User: The target is a tetratricopeptide repeat group 5 domain-containing protein from Gemmatimonadales: MEAELRGNTDDHRLHGSLGIAYAGLGRKDDAVREAKLGVELMPVERNAFDGIYRVEDLARVYAMVGEHEAAIDQLDYLLSIPGQISVPLLRIDPTWDALSENPRFQALLAKYDQPSE

The starting minibinder is: MKFLFRFVSDVPEDSEVRKIFLEILKKNGLSLRKLVVNGKVFYFLVDEKNGRIVYLEESDDPDLLDDEDFIVVNQ

Backbone model:
């Protein structure tokens, strides 16, 4: 599948999106593999503007497939750098509802839910 | 509320990549559907085999799907 369809086999955006699709199907191993490939194809250190979306895809996949600690690891990273993710968005996006009773997730929200210094 | 439709809108800049994505979805029993309510556009993945929505995201890009893929989610 991923090897066969490509003129674009290395398009990081395709792999991030496939990760989410496979997570929706309950195909956990396929979902994680594809989301990780998206990160690998566009690492943040290469290009932060594009790379943060791939890390966000991976965090969503982890949350969707029940890997809550791994999802929280990615969110902690994303909140530590400039980007689109914020505590207010984590509170309203239903993707993260599965994490809501996790004490580490609540600690993460408290850690970054602070007034501008 | 302004959400980017991250997993779909990141793919659609290349219409060939978008077609590949949609074909893979179809082969796996998923449909990408569009709902427009009061000028707001939502995209969602439907698991057609099990009859459920598995992911929903609001988008500001109304052109990700042809109009014929439009459905109304009334539950």

How does it sit?

Reply: All structures and outcomes here are predictions, with no measured affinities behind them. The binder's first helix lies against target R13, S17 and I20, and its second covers target L5, L14, L18 and L25. Its strands meet target I20, A21, G24 and L25.

User: Take E to Q at position 16 and Y to S at position 55. Binder E16 grazes target N8, and Y55, on the third strand, rests on target I20. Is affinity likely to rise or fall?

Reply: It is predicted to fall, and no reliable pose emerges. Serine may be too small to cover target I20, though either mutation could be responsible.

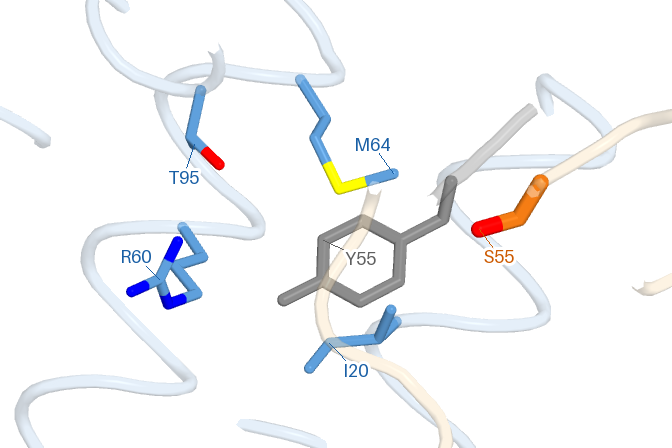
Y to S at position 55 near target I20, R60 and M64, with old side chains gray, new ones orange and target residues blue. Only one of the repeated predictions is pictured each time, with dashes for its possible hydrogen bonds; the description keeps to bonds found in a majority of the models.

User: Before I order V to Y at position 17, V to Q at position 54 and Y to T at position 55, do they hurt binding? The old residues touch target N8 and L14, G24, and I20, respectively.

Reply: Yes, predicted binding suffers, with no dependable placement. Three largely nonpolar contacts change at once, so the blame cannot be assigned.

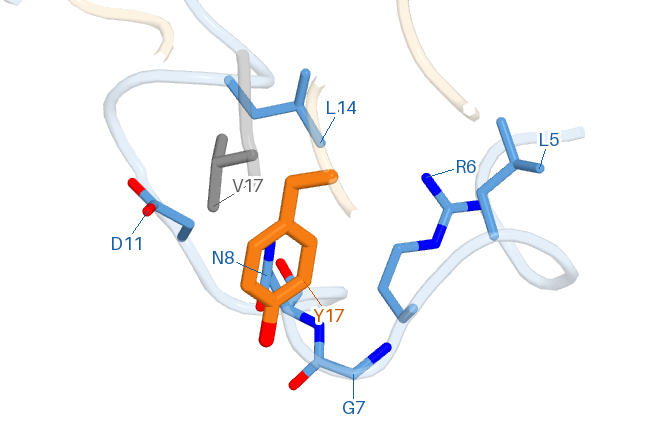
V to Y at position 17, overlaid on the earlier pose, near target N8, D11 and L14.

User: Would F to V at position 3 and I to S at position 20 hurt the grip? Binder F3 has no lasting contact, while I20 leans on target L5.

Reply: Yes, the modelled grip weakens and the pose is uncertain. Serine plausibly leaves a hydrophobic patch uncovered.

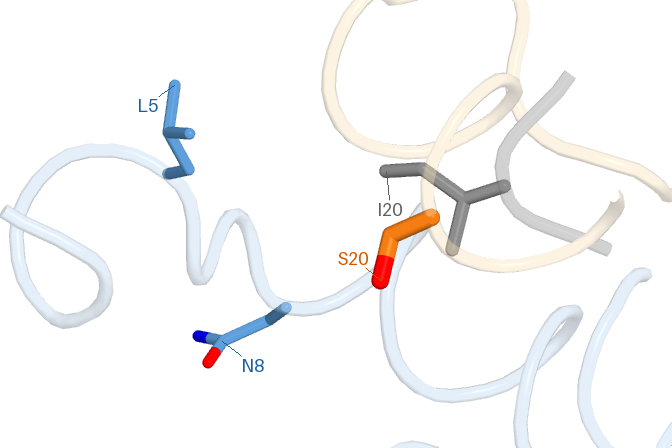
I to S at position 20, near target L5 and N8.

User: Would I to E at position 20 and N to H at position 28 be a step backward? Both sit in the second helix, I20 against target L5, and N28 touching target L25 and hydrogen-bonding to R27.

Reply: Yes, predicted binding worsens, without a trustworthy pose. A charge against leucine may be costly, and histidine may disturb the hydrogen bond.

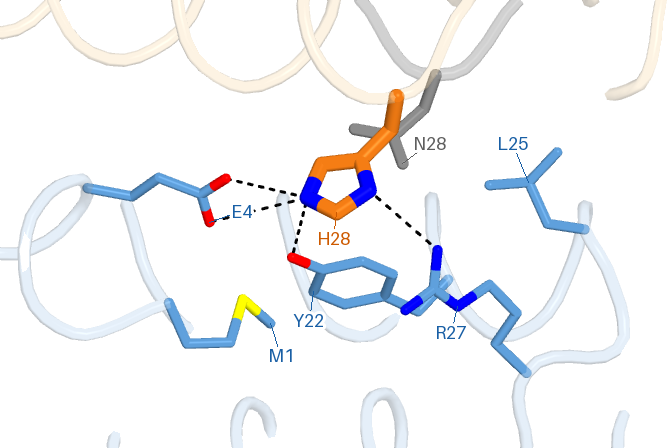
N to H at position 28, near target Y22, L25 and R27.

User: Would F to G at position 5, F to I at position 7 and E to Q at position 13 tighten or loosen the grip? Binder F5 has no steady partner, F7 lies on target S17 and I20, and E13 salt-bridges target R13.

Reply: They are predicted to tighten it, making this the running best. Binder I7 keeps the old contacts, including a backbone hydrogen bond to target S17, and adds A21. Binder G5 brushes target R60, Q13 loses the bridge, and D10 now sits near the like-charged target D57. Isoleucine may fit better, but its effect isn't isolated.

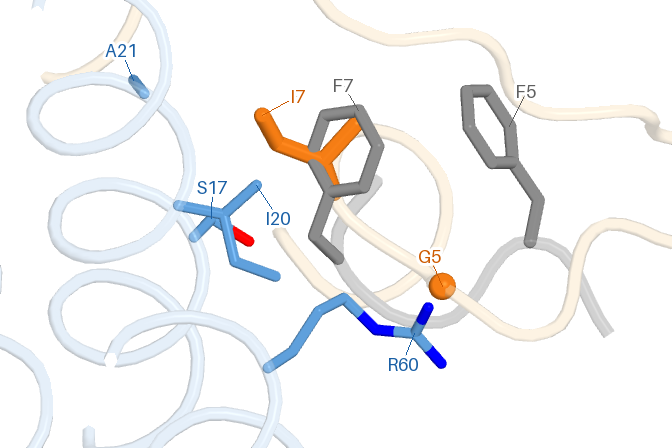
F to I at position 7 and F to G at position 5, near target S17, I20, A21 and R60.

User: Assess P to V at position 12 with N to E at position 28. Binder P12 touches target R13, and N28 meets target L25 and R27.

Reply: A gain in affinity is expected, and both carry forward. Binder V12 loses its contact, but E28 salt-bridges target R27 and both touches and hydrogen-bonds to Y22. Binder D14 also pairs with target R13, and binder I20 reaches target L14. The new charge pairs plausibly help.

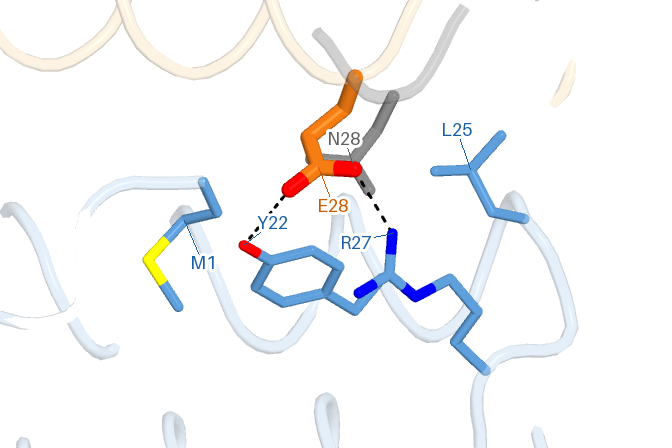
N to E at position 28, near target Y22, L25 and R27.

User: Does ordering I to T at position 7 with V to S at position 54 risk the binding? Binder I7 sits on target S17 and I20, and V54 on target G24.

Reply: Yes, predicted binding suffers badly, and no convincing pose remains. Both mutations put hydroxyls where nonpolar packing probably matters.

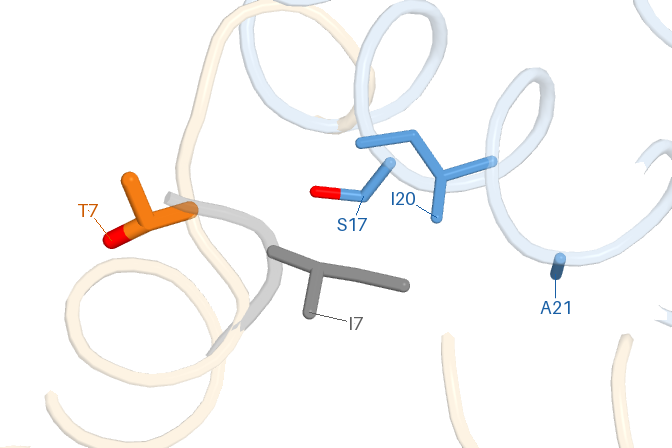
I to T at position 7, overlaid on the earlier pose, near target S17, I20 and A21.

User: Would V to L at position 17 and V to F at position 46 hurt the grip? Binder V17 now touches target D11 and L14, while V46, on the second strand, has no regular contact.

Reply: No, the computed grip improves, giving a new running best. Binder L17 lies against target D11 and R13, and binder K2 picks up target I92. Leucine's reach may help, but F46, still without a target partner, could act through the fold.

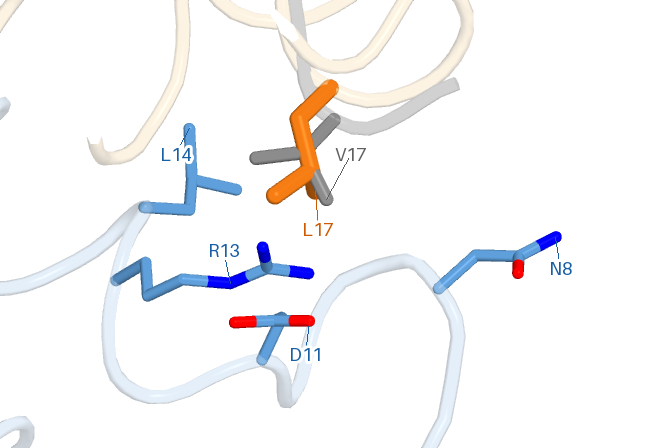
V to L at position 17, near target D11, R13 and L14.

User: Are I to Y at position 7 and E to Q at position 28 a step backward? Binder I7 covers target S17 and I20, and E28 holds target Y22 and R27.

Reply: Yes, a large one in the predictions, with no reliable pose. Glutamine cannot form the salt bridge, and tyrosine's hydroxyl may be unwelcome. Bulk alone is a doubtful explanation, since phenylalanine fits there in the starting design.

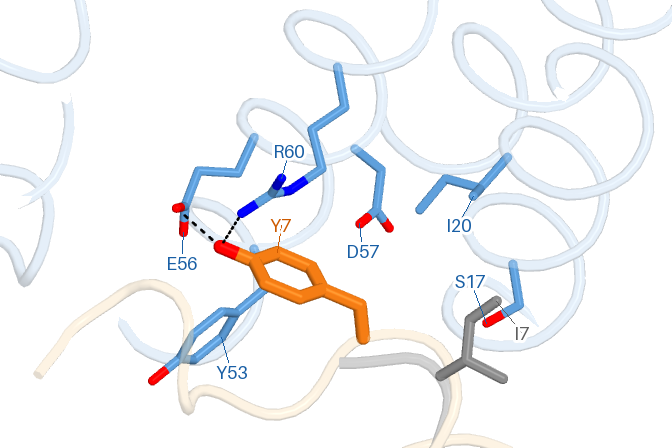
I to Y at position 7, near target S17, I20 and D57.

User: Would M to L at position 1 and L to R at position 17 tighten or loosen things? Binder M1 touches target P94, and L17 target D11 and R13.

Reply: Neither, the predictions suggest, so the running best stays. Binder L1 shifts to target P88, L89 and I92, while K2 and L4 lose contacts. Binder R17 lies along target R13 despite their like charges. Gains and losses may cancel.

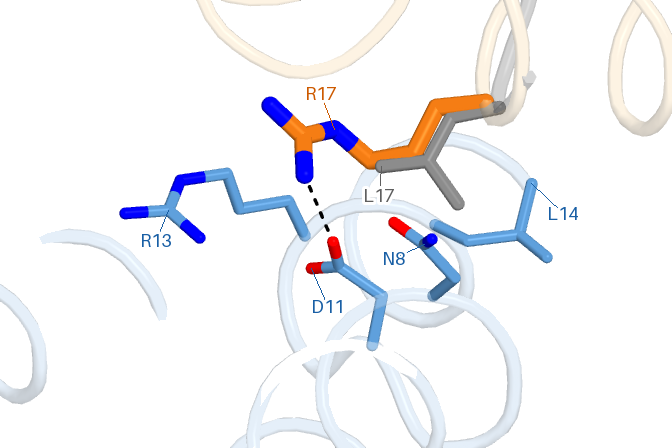
L to R at position 17, near target D11, R13 and L14.

User: Assess V to L at position 11 with E to D at position 28. Binder V11, in the first helix, touches target R13 and S17, and E28 engages target Y22 and R27.

Reply: Predicted affinity drops. Binder L11 has no lasting contact, and D28 keeps the bridge to target R27 but loses Y22, probably because aspartate is shorter. The binder's N-terminal loop also sheds contacts.

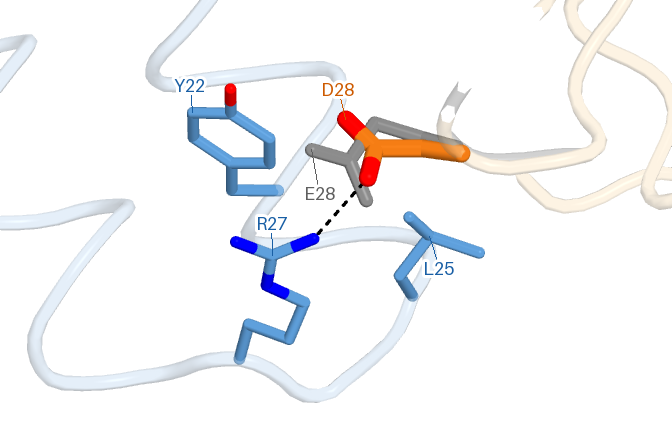
E to D at position 28, near target Y22, L25 and R27.

User: Before I order K to R at position 2 and V to L at position 54, do they hurt? Binder K2 touches target I92, with a hydrogen bond between their backbones, and V54 meets target G24.

Reply: Yes, modelled binding suffers. Binder L54 adds target L25, but R2 only skims target L89 and I92, and binder L4 loses its backbone hydrogen bond to target R60. The loop's shift may outweigh the added packing.

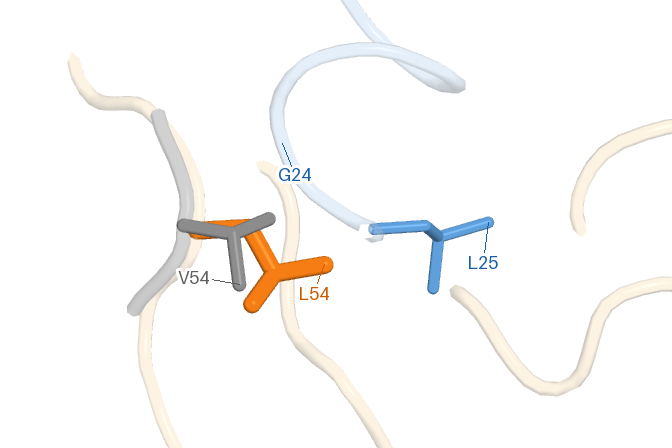
V to L at position 54, near target G24 and L25.

User: Would I to W at position 7 and I to L at position 20 hurt the grip? Binder I7 rests on target S17 and I20, and binder I20 on target N8 and L14.

Reply: Yes, it is expected to weaken. Both keep their partners, with binder W7 hydrogen-bonding through the backbone to target S17 and L20 adding target T9. These contacts don't explain the drop, though binder F3 leaving target P94 and L4 losing target R60 might.

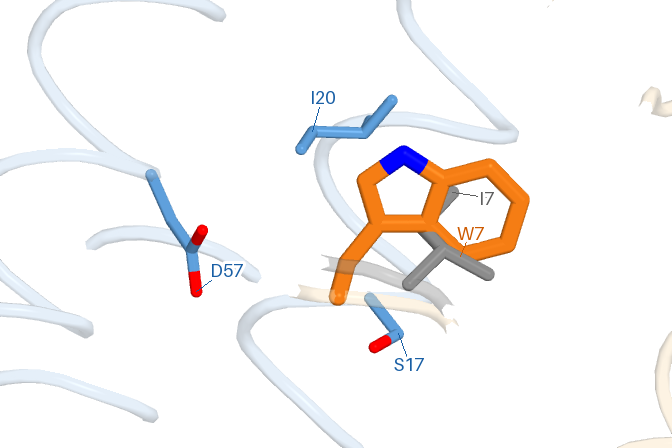
I to W at position 7, near target S17, I20 and D57.

User: Are I to H at position 20, E to R at position 28 and V to H at position 54 a step backward? The old residues meet target N8 and L14, Y22 and R27, and G24, respectively.

Reply: Yes, predicted binding worsens sharply, leaving no credible pose. Arginine probably repels target R27, and the histidines make two nonpolar contacts more polar.

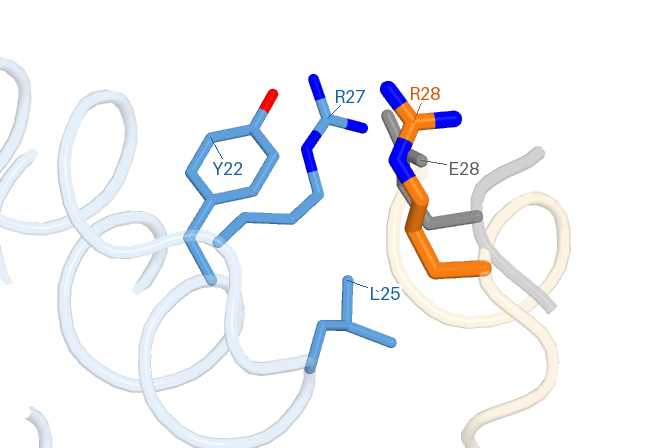
E to R at position 28, near target Y22, L25 and R27.

User: In the second helix, would E to N at position 16, L to F at position 17 and I to L at position 20 tighten or loosen the grip? Binder E16 hydrogen-bonds to target N8, L17 touches target D11 and R13, and I20 target N8 and L14.

Reply: They loosen it in the model. Binder F17 meets target R13 and L14, L20 keeps only target L14, and N16 has no steady partner. Losing target N8 may matter, as may changes in the N-terminal loop.

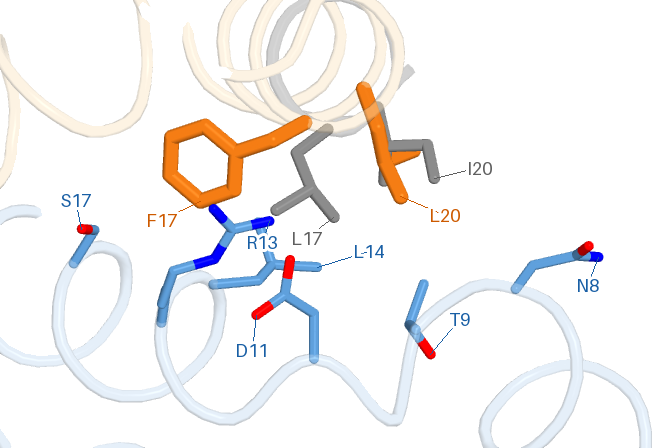
L to F at position 17 and I to L at position 20, near target N8, R13 and L14.

User: Assess D to I at position 14 with D to N at position 47. Binder D14, between the helices, salt-bridges target R13, and D47 grazes target L25.

Reply: A loss of affinity is predicted. Binder N47 still grazes target L25, and I14 touches target R13 without pairing its charge, a plausible cost. The N-terminal loop also slips off target P94.

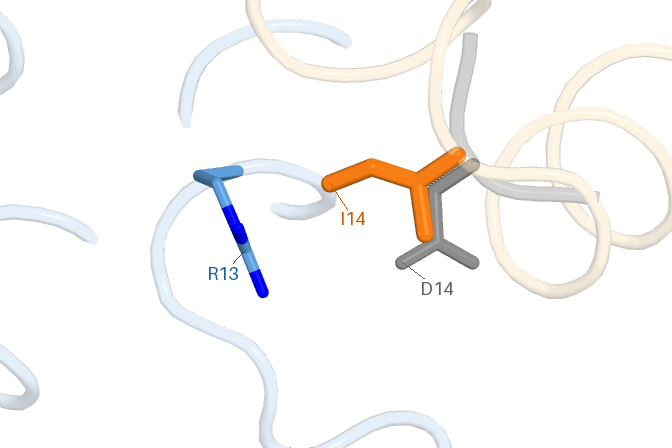
D to I at position 14, near target R13.

User: Which design is best overall, and what does this target want?

Reply: The variant that adds L17 and F46 to G5, I7, V12, Q13 and E28 is predicted to bind far better than the start: MKFLGRIVSDVVQDSELRKIFLEILKKEGLSLRKLVVNGKVFYFLFDEKNGRIVYLEESDDPDLLDDEDFIVVNQ

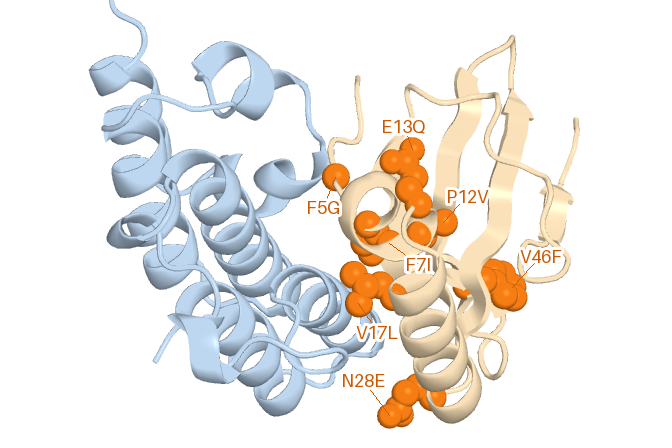
The final complex, with the target pale blue, the binder pale orange and side chains that differ from the start as orange spheres.

The predictions favor a nonpolar center: binder I7, L17, I20, F21, I24, L30, L45, V54 and Y55, spread over the target surface from N8 to L25. Around it they favor acids facing target arginines, with binder D10 at R54, D14 at R13, and E28 at R27, where glutamate also reaches Y22. Binder E16 bonds to target N8, and the N-terminal loop holds target R60, L89, I92 and P94.

They disfavor polar replacements at binder positions 7, 20 and 54, shrinking Y55, and shortening, neutralizing or reversing E28. Because every variant combines mutations, each single-position preference remains an inference.